The target is an alpha-amylase from Actinomycetes, possibly just one domain of the enzyme. The site is a patch of largely hydrophobic beta strands, together with a glutamate and an adjoining loop of mostly small residues.

Target sequence: MAGEYTLAASAPAFRPAALPVTVQAARETRQDVELAGGAVLRGTVRAGGGRPVEDARVTLLDAAGNVVDTLTTGGDGTFRFVDLSSGEYTVIAAGYPPVATVLQVAGGGRTERDLQLGHED

Starting antibody Fv: VH: EVQLVQSGAEVKKPGESLKISCKGSGYTFTDYLIGWVRQMPGKGLEWMGDIRPENSKITYSEKFKVQVTISADKSISTAYLQWSSLKASDTAMYYCARIVGGKKERFFSYFDYWGQGTLVTVSS VL: DIVMTQTPLSLSVTPGQPASISCRSSQSSPNIFGVILVHWYLQKPGQSPQLLIYKTSLRASGVPDRFSGSGSGTDFTLKISRVEAEDVGVYYCSQLSNNRFTFGQGTKVEIK

Predicted starting complex, target first:
Amino acid sequence: MAGEYTLAASAPAFRPAALPVTVQAARETRQDVELAGGAVLRGTVRAGGGRPVEDARVTLLDAAGNVVDTLTTGGDGTFRFVDLSSGEYTVIAAGYPPVATVLQVAGGGRTERDLQLGHED
Amino acid sequence: EVQLVQSGAEVKKPGESLKISCKGSGYTFTDYLIGWVRQMPGKGLEWMGDIRPENSKITYSEKFKVQVTISADKSISTAYLQWSSLKASDTAMYYCARIVGGKKERFFSYFDYWGQGTLVTVSS
Amino acid sequence: DIVMTQTPLSLSVTPGQPASISCRSSQSSPNIFGVILVHWYLQKPGQSPQLLIYKTSLRASGVPDRFSGSGSGTDFTLKISRVEAEDVGVYYCSQLSNNRFTFGQGTKVEIK
């Protein structure tokens, strides 16, 4: 059946995508669909003894140094950033002293990174 | 391919003016800062200042802010460093470099691509 | 002013042996976050500087995995697990602090 159709694709942890496709009569049409990453970065902020830190401010910066988001850890010391594009990020936990971690986030992936405050060797 | 191509070597006398250039290619010029770094003969690296080409906002090192002028022409993807009156102590290699992490906020910025350098020789 | 102090200033290494370069910041209050991240550059003889390590621990594109960076607070380290002849040059650490870029004085690495 020749004509124009809309191909829609979805997957867990990805944004849905839709794009137009033209189908020719008596021919097989192939169309690849790339889903944009809705990646998740999560982890726990911990004190020097490994205890979770409630109400710690956590700031997320992208590779260009822009502040993407800021949140406060929950009662279990956890933080979670959602709907991230793939790329490099810097995660900063406020504290005495504050700490930063730099990491790569894969497209559509889940990345986990714990942050430890107040550590000294 | 990201490239920063600098103008050629200069031999000057004290009191003369000079303007050297740095042309960026292979990227969106207005998405990054351009910094200038001096290296005196046999010495280390010194940051002189940088410019945000999108709006010509300049940050100078205190040491250099009254000695040089930094500018850019974003229509030709080019940054400039200039002196109104050269001194013999200005003899050095001058690098331009692309700065990541300074378009909006200056946090943890660094130099990811460097020009080939412009040797400036100032002698009596 | 912020001072970045590199130790040693000169290093002569037998090929295949490890090397370690230290970089220390004179102050710890570089920005509203209170966090220092250090970048490392290599200037090979007769060449422009090139980015080696950025944000303390990330390797720039094309940099071999024998190079690693670490550190926190005011103390940072660059390590080369096995020095090769192509690693000869001057290594500089750098940071952005109080809206200003500062370089260490450099560490010259030579082969014995």

Numbering runs sequentially along each chain and follows no antibody scheme. All structures and binding changes here are computational predictions, not laboratory observations. Each variant was compared with the template, meaning the best design up to that point.

## Variant 1

Heavy Phe107 to Leu came with light Gly34 to Lys and Leu37 to Ile. Phe107 had rested on target Leu61, while Gly34 grazed target Pro98 and Leu37 grazed target Thr90 and Ala100. The variant's predicted affinity sank below the template's. It had no reliable pose, so contacts could not explain the loss.

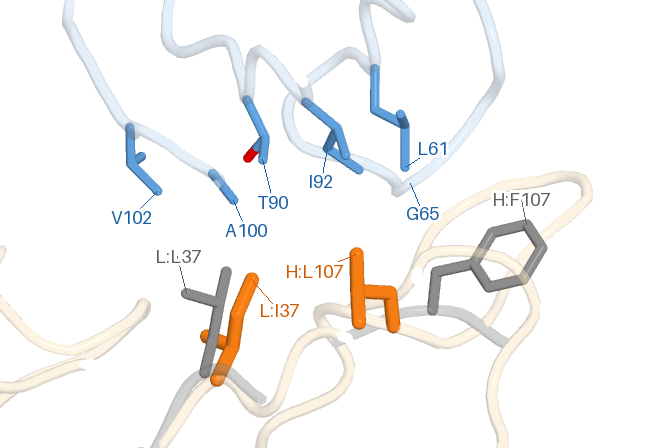
Heavy Phe107 to Leu and light Leu37 to Ile on the template's pose, with old side chains gray, new ones orange, and target residues including Leu61, Thr90 and Ala100 blue. Here and below, any dashes link polar atoms that lie close in one sampled model; the text goes by what most predictions agree on, which may be fewer bonds.

## Variant 2

The light chain took Val35 to Glu, Tyr54 to Arg and Leu58 to Asn. On the target, Val35 had touched Pro98, Tyr54 had hydrogen-bonded to Glu88, and Leu58 had lain against Glu88 and Val102. The computed outcome was a loss of binding. No clear pose emerged, but making two hydrophobic contacts polar may have been costly.

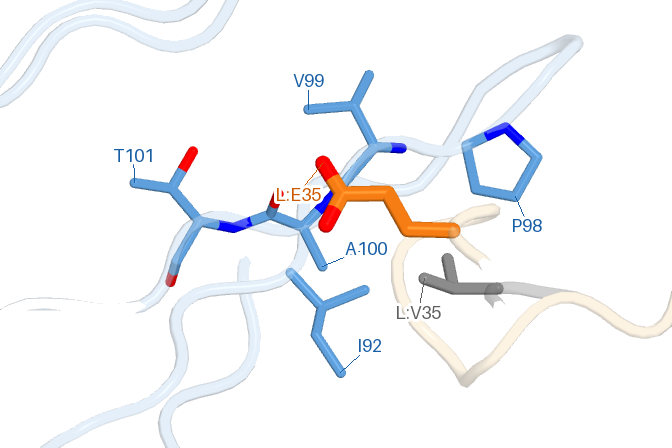
Light Val35 to Glu on the template's pose, near target Pro98, Val99 and Ala100.

## Variant 3

Heavy Glu105 to Asp and Phe108 to Pro accompanied light Leu58 to Arg. Glu105 had brushed target Gly65, Phe108 had covered target Leu61 and Ile92, and Leu58 had met target Glu88 and Val102. Interaction was predicted to be disfavoured. The binder's placement was uncertain. Proline could have cost aromatic packing and bent CDR-H3, though it was not tested alone.

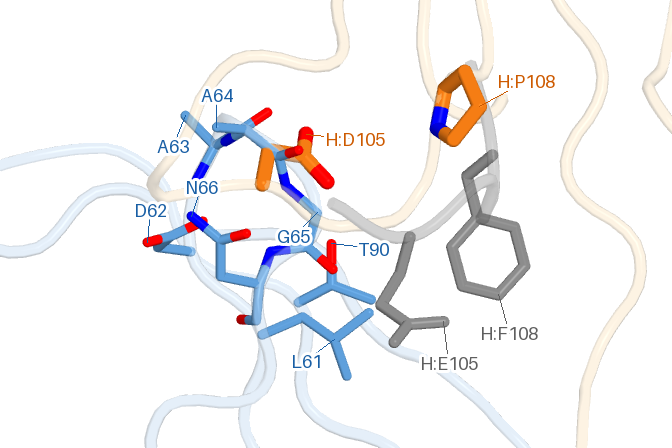
Heavy Glu105 to Asp and Phe108 to Pro on the template's pose, beside target Leu61 through Asn66.

## Variant 4

Heavy Val100 to Met and Phe107 to Ser joined light Phe33 to Leu. Val100 had skimmed target Ala63, Phe107 had touched target Leu61, and Phe33 had spanned target Thr59, Leu61 and Ile92. Modelled affinity fell below the template's. There was no dependable pose, plausibly because two rings around Leu61 went at once.

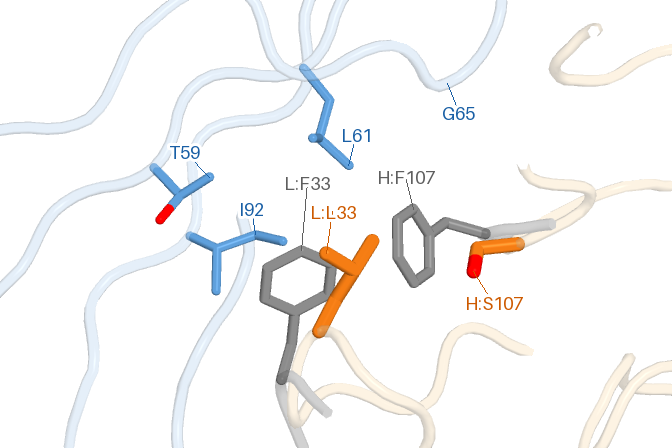
Light Phe33 to Leu and heavy Phe107 to Ser, with target Thr59, Leu61 and Ile92.

## Variant 5

Heavy Phe107 to Leu came with light Val35 to Ile and Leu96 to His. Phe107 had contacted target Leu61 and Val35 target Pro98, while Leu96 had no steady partner. The predicted outcome was no real change in binding, so the template stayed.

Leu107 still met Leu61, His96 made no lasting contact, and Ile35 reached across target Pro98, Val99 and Ala100. Elsewhere, heavy Val100 settled against target Ala64, the heavy Lys103 backbone hydrogen-bonded to target Asn66, and light Lys55 bonded to the backbone of target Ala63. These additions may have offset the missing ring.

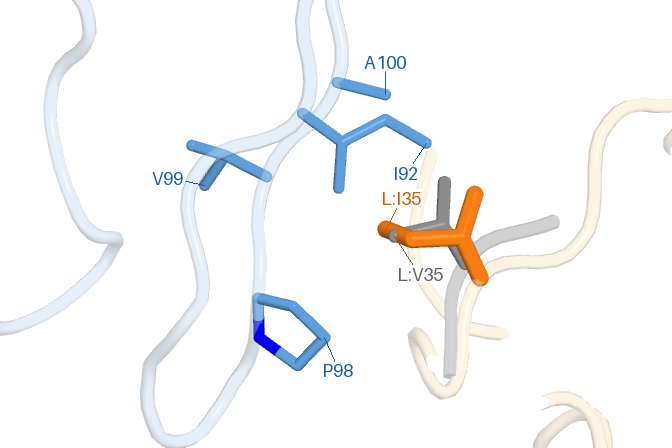
Light Val35 to Ile, with target Pro98, Val99 and Ala100.

## Variant 6

Heavy Phe107 to Leu was tried alone, replacing the ring on target Leu61. Interaction was expected to be disfavoured. No trustworthy pose resulted. Leucine apparently substituted poorly for the broad aromatic face, which suggests its companions in variant 5 had compensated.

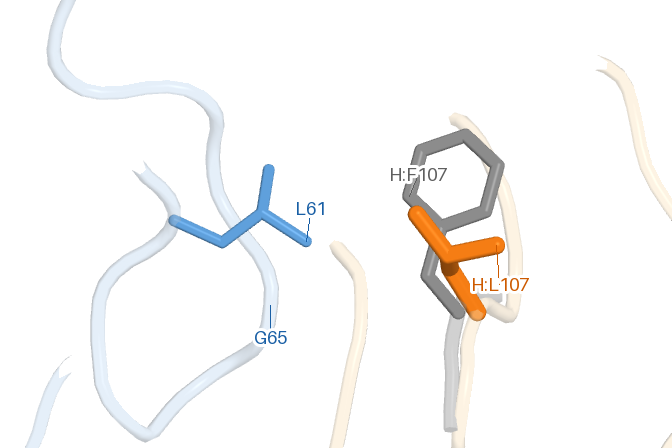
Heavy Phe107 to Leu, with target Leu61 and Gly65.

## Variant 7

Light Gly34 to Asn added a side chain where CDR-L1 had only grazed target Pro98. Predicted affinity stayed level with the template's, and the edit was not kept. Asn34 leaned on Pro98, but that contact seemed to add little.

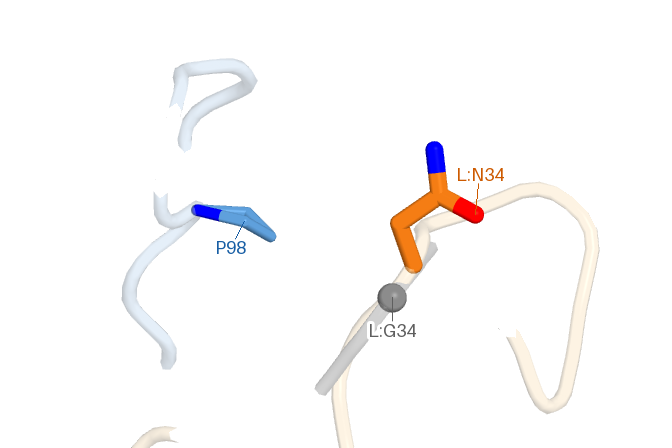
Light Gly34 to Asn, with target Pro98.

## Variant 8

Light Gly34 to Leu put a hydrophobic group at the same glancing contact with target Pro98. The modelled outcome was a loss of binding. With no settled pose, it was unclear why leucine fared worse than the similarly sized asparagine.

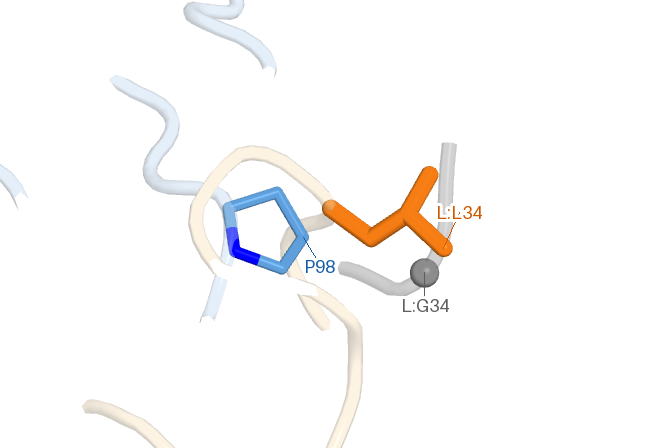
Light Gly34 to Leu on the template's pose, near target Pro98.

## Variant 9

Heavy Phe108 to Ile joined light Leu37 to Ser and Tyr54 to Phe. On the target, Phe108 had covered Leu61 and Ile92, Leu37 had brushed Thr90 and Ala100, and Tyr54 had hydrogen-bonded to Glu88. Interaction was computed to be disfavoured. The pose was unresolved, but losing the Phe108 ring or the tyrosine hydroxyl could have contributed.

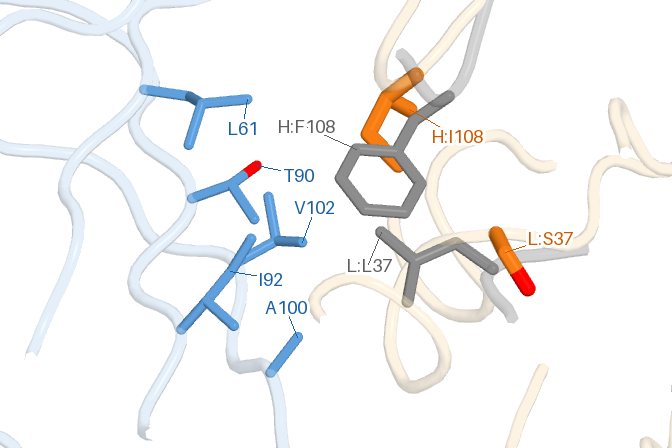
Heavy Phe108 to Ile and light Leu37 to Ser on the template's pose, near target Leu61, Thr90 and Ile92.

## Variant 10

Heavy Gly101 to Lys changed a CDR-H3 residue that had lightly touched target Ala64 and Gly65. The variant's predicted affinity dropped below the template's. It could not be placed reliably, perhaps because a long side chain crowded the target loop.

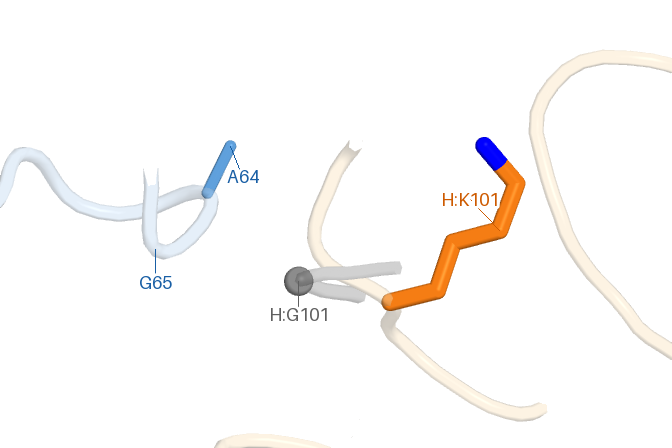
Heavy Gly101 to Lys, with target Ala64 and Gly65.

## Variant 11

Heavy Gly101 to Leu came with light Leu37 to Val and Tyr54 to Lys. Gly101 had skimmed target Ala64 and Gly65, Leu37 had grazed target Thr90 and Ala100, and Tyr54 had bonded to target Glu88. The predicted outcome was weaker binding. No firm pose emerged. Bulk at heavy 101 was again a suspect, though the edits could not be separated.

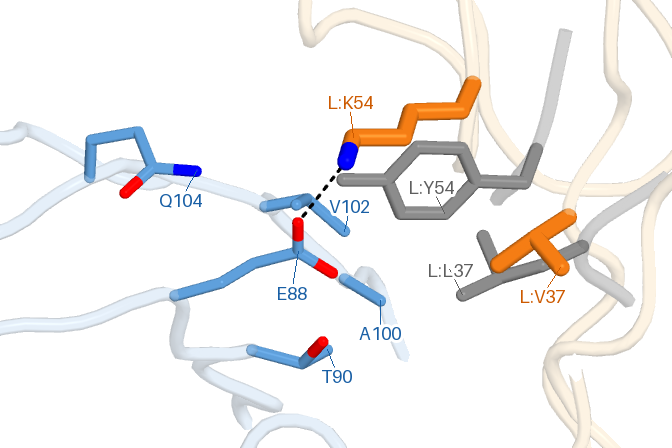
Light Tyr54 to Lys and Leu37 to Val, with target Glu88, Thr90 and Ala100.

## Variant 12

Light Tyr54 to Arg, alone this time, replaced the framework residue that had lain against target Glu88 and hydrogen-bonded to it. Interaction was predicted to be strongly favoured, and this became the template.

Arg54 formed a salt bridge with Glu88. Hydrogen bonds also appeared between the heavy Lys103 backbone and target Asn66, and between light Lys55 and the backbone of target Ala63. Pairing a positive guanidinium group with the carboxylate probably drove the gain. In variant 2, the accompanying edits had evidently masked this benefit.

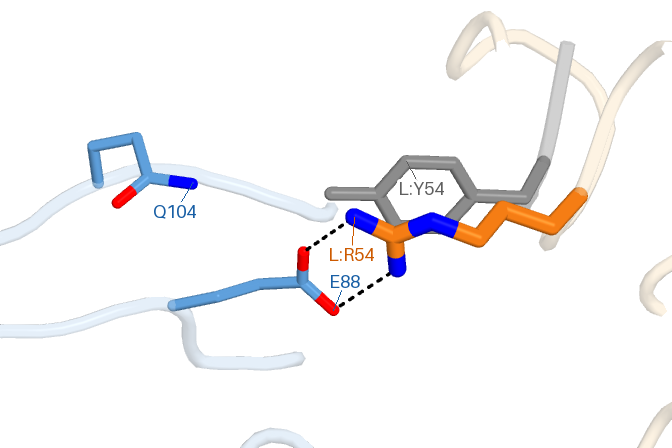
Light Tyr54 to Arg, with target Glu88 and Gln104.

## Variant 13

Light Phe33 to Ile replaced the ring spanning target Thr59, Leu61 and Ile92. Modelled affinity sank far below the template's. No convincing pose remained. Hydrophobicity alone seemed insufficient, as a shorter, branched side chain probably could not cover the same stretch of sheet.

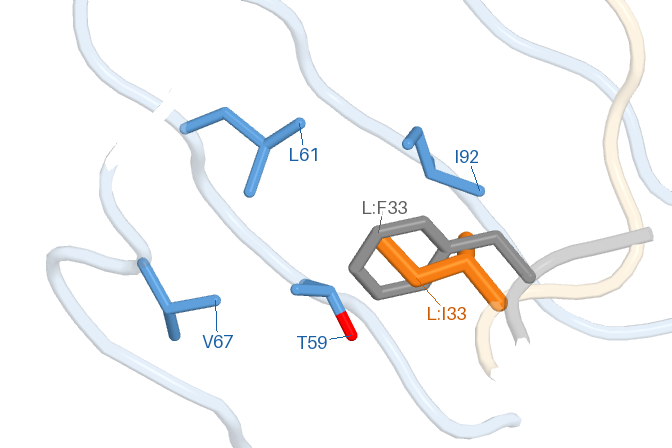
Light Phe33 to Ile, with target Thr59, Leu61 and Ile92.

## Variant 14

Light Lys55 to Val changed a residue that had salt-bridged to target Glu88, bonded to the backbone of target Ala63 and touched target Val102. The computed outcome was no real change in binding, and lysine was retained. The binder adopted a different pose, with Val55 against target Ile92, so new packing may have balanced the lost polar contacts.

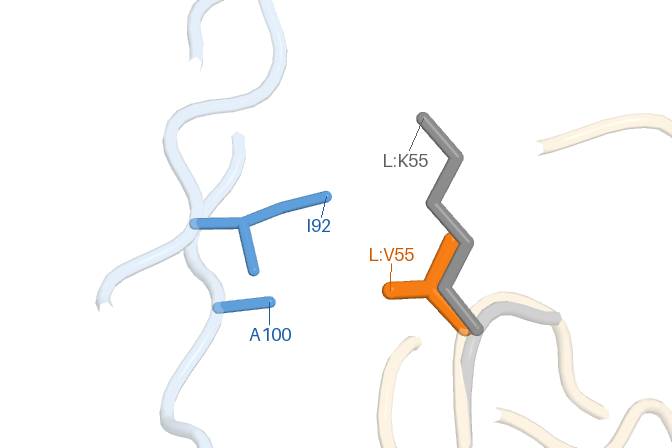
Light Lys55 to Val, with the template laid onto the new pose, near target Ile92 and Ala100.

## Variant 15

Heavy Gly101 to Ala added a methyl group where glycine had brushed target Ala64. Interaction was predicted to be favoured, and the edit was carried forward. Ala101 still only brushed Ala64, so contacts did not explain the gain. Alanine may have steadied the loop without the bulk of lysine or leucine.

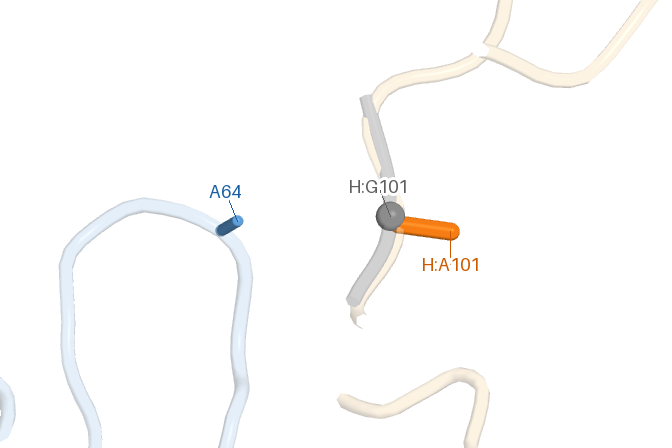
Heavy Gly101 to Ala, with target Ala64.

## Variant 16

Heavy Lys57 to Asp and Phe107 to Tyr joined light Val35 to Ile. In this template, Lys57 had no steady target contact, Phe107 touched target Leu61 and Val67, and Val35 touched target Pro98 and Ala100. Predicted affinity rose above the template's, and all three edits were kept.

Tyr107 lay on Leu61 but no longer on Val67, Ile35 added target Val99, and Asp57 remained without a partner. Extending the aliphatic contact while keeping an aromatic ring may have helped, but no single edit could be credited.

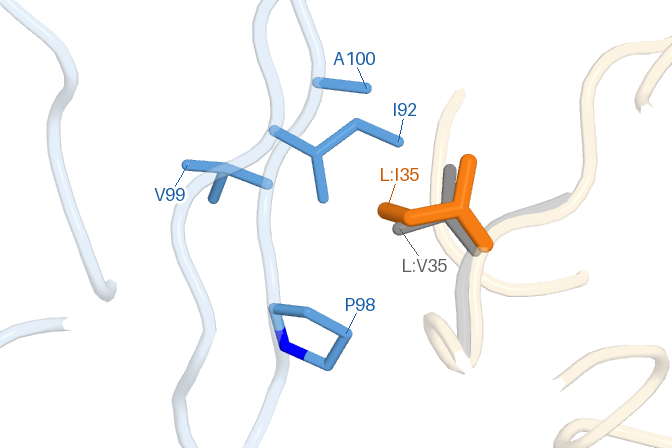
Light Val35 to Ile, with target Ile92, Pro98, Val99 and Ala100.

## Variant 17

Light Gly34 to Trp placed a large ring where glycine had skimmed target Pro98. The predicted outcome was essentially unchanged binding, so glycine stayed. Trp34 rested on Pro98 and, like asparagine earlier, seemed to gain little from it.

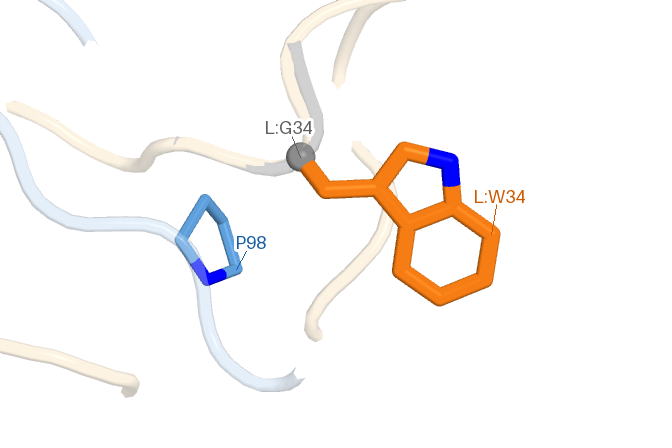
Light Gly34 to Trp, with target Pro98.

## What the predictions favour

Variant 16 was the best design, with predicted binding far better than the start's and a confidently modelled interface. It carried heavy Lys57 to Asp, Gly101 to Ala and Phe107 to Tyr, plus light Val35 to Ile and Tyr54 to Arg.

Final design: VH: EVQLVQSGAEVKKPGESLKISCKGSGYTFTDYLIGWVRQMPGKGLEWMGDIRPENSDITYSEKFKVQVTISADKSISTAYLQWSSLKASDTAMYYCARIVAGKKERYFSYFDYWGQGTLVTVSS VL: DIVMTQTPLSLSVTPGQPASISCRSSQSSPNIFGIILVHWYLQKPGQSPQLLIRKTSLRASGVPDRFSGSGSGTDFTLKISRVEAEDVGVYYCSQLSNNRFTFGQGTKVEIK

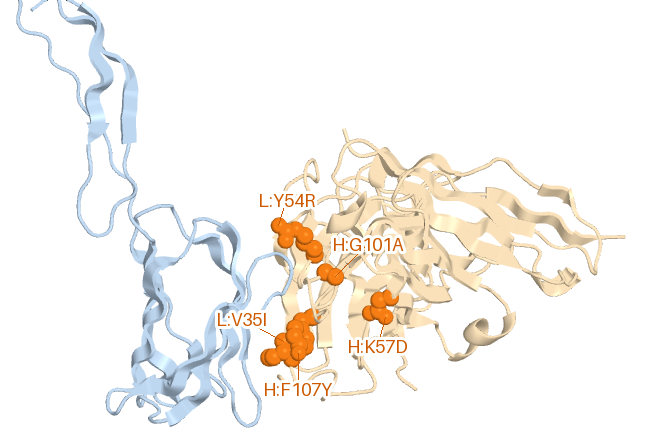
The final complex, with the target pale blue, the binder pale orange and side chains that differ from the start as orange spheres.

The predictions favoured aromatic rings around target Leu61 and Ile92, supplied by light Phe33, heavy Phe108 and Phe or Tyr at heavy 107. Single edits supported this at light 33 and heavy 107, whereas heavy 108 was changed only in combinations. At target Glu88, they strongly favoured arginine at light 54, while neighbouring Lys55 was replaceable with a change of pose.

Aliphatic side chains bordered these contacts, with light Ile35 on target Pro98 through Ala100 and light Leu58 on target Val102. Along the target loop, heavy Val100 touched Ala64, and the backbones of heavy Gly102 and Lys103 hydrogen-bonded to Ala64 and Asn66 respectively. Alanine was the preferred residue at heavy 101.

The predictions argued against trading the rings for aliphatic groups, putting long side chains at heavy 101 and, less certainly, making light 35 and 58 polar. Nothing tried at light 34 improved on glycine.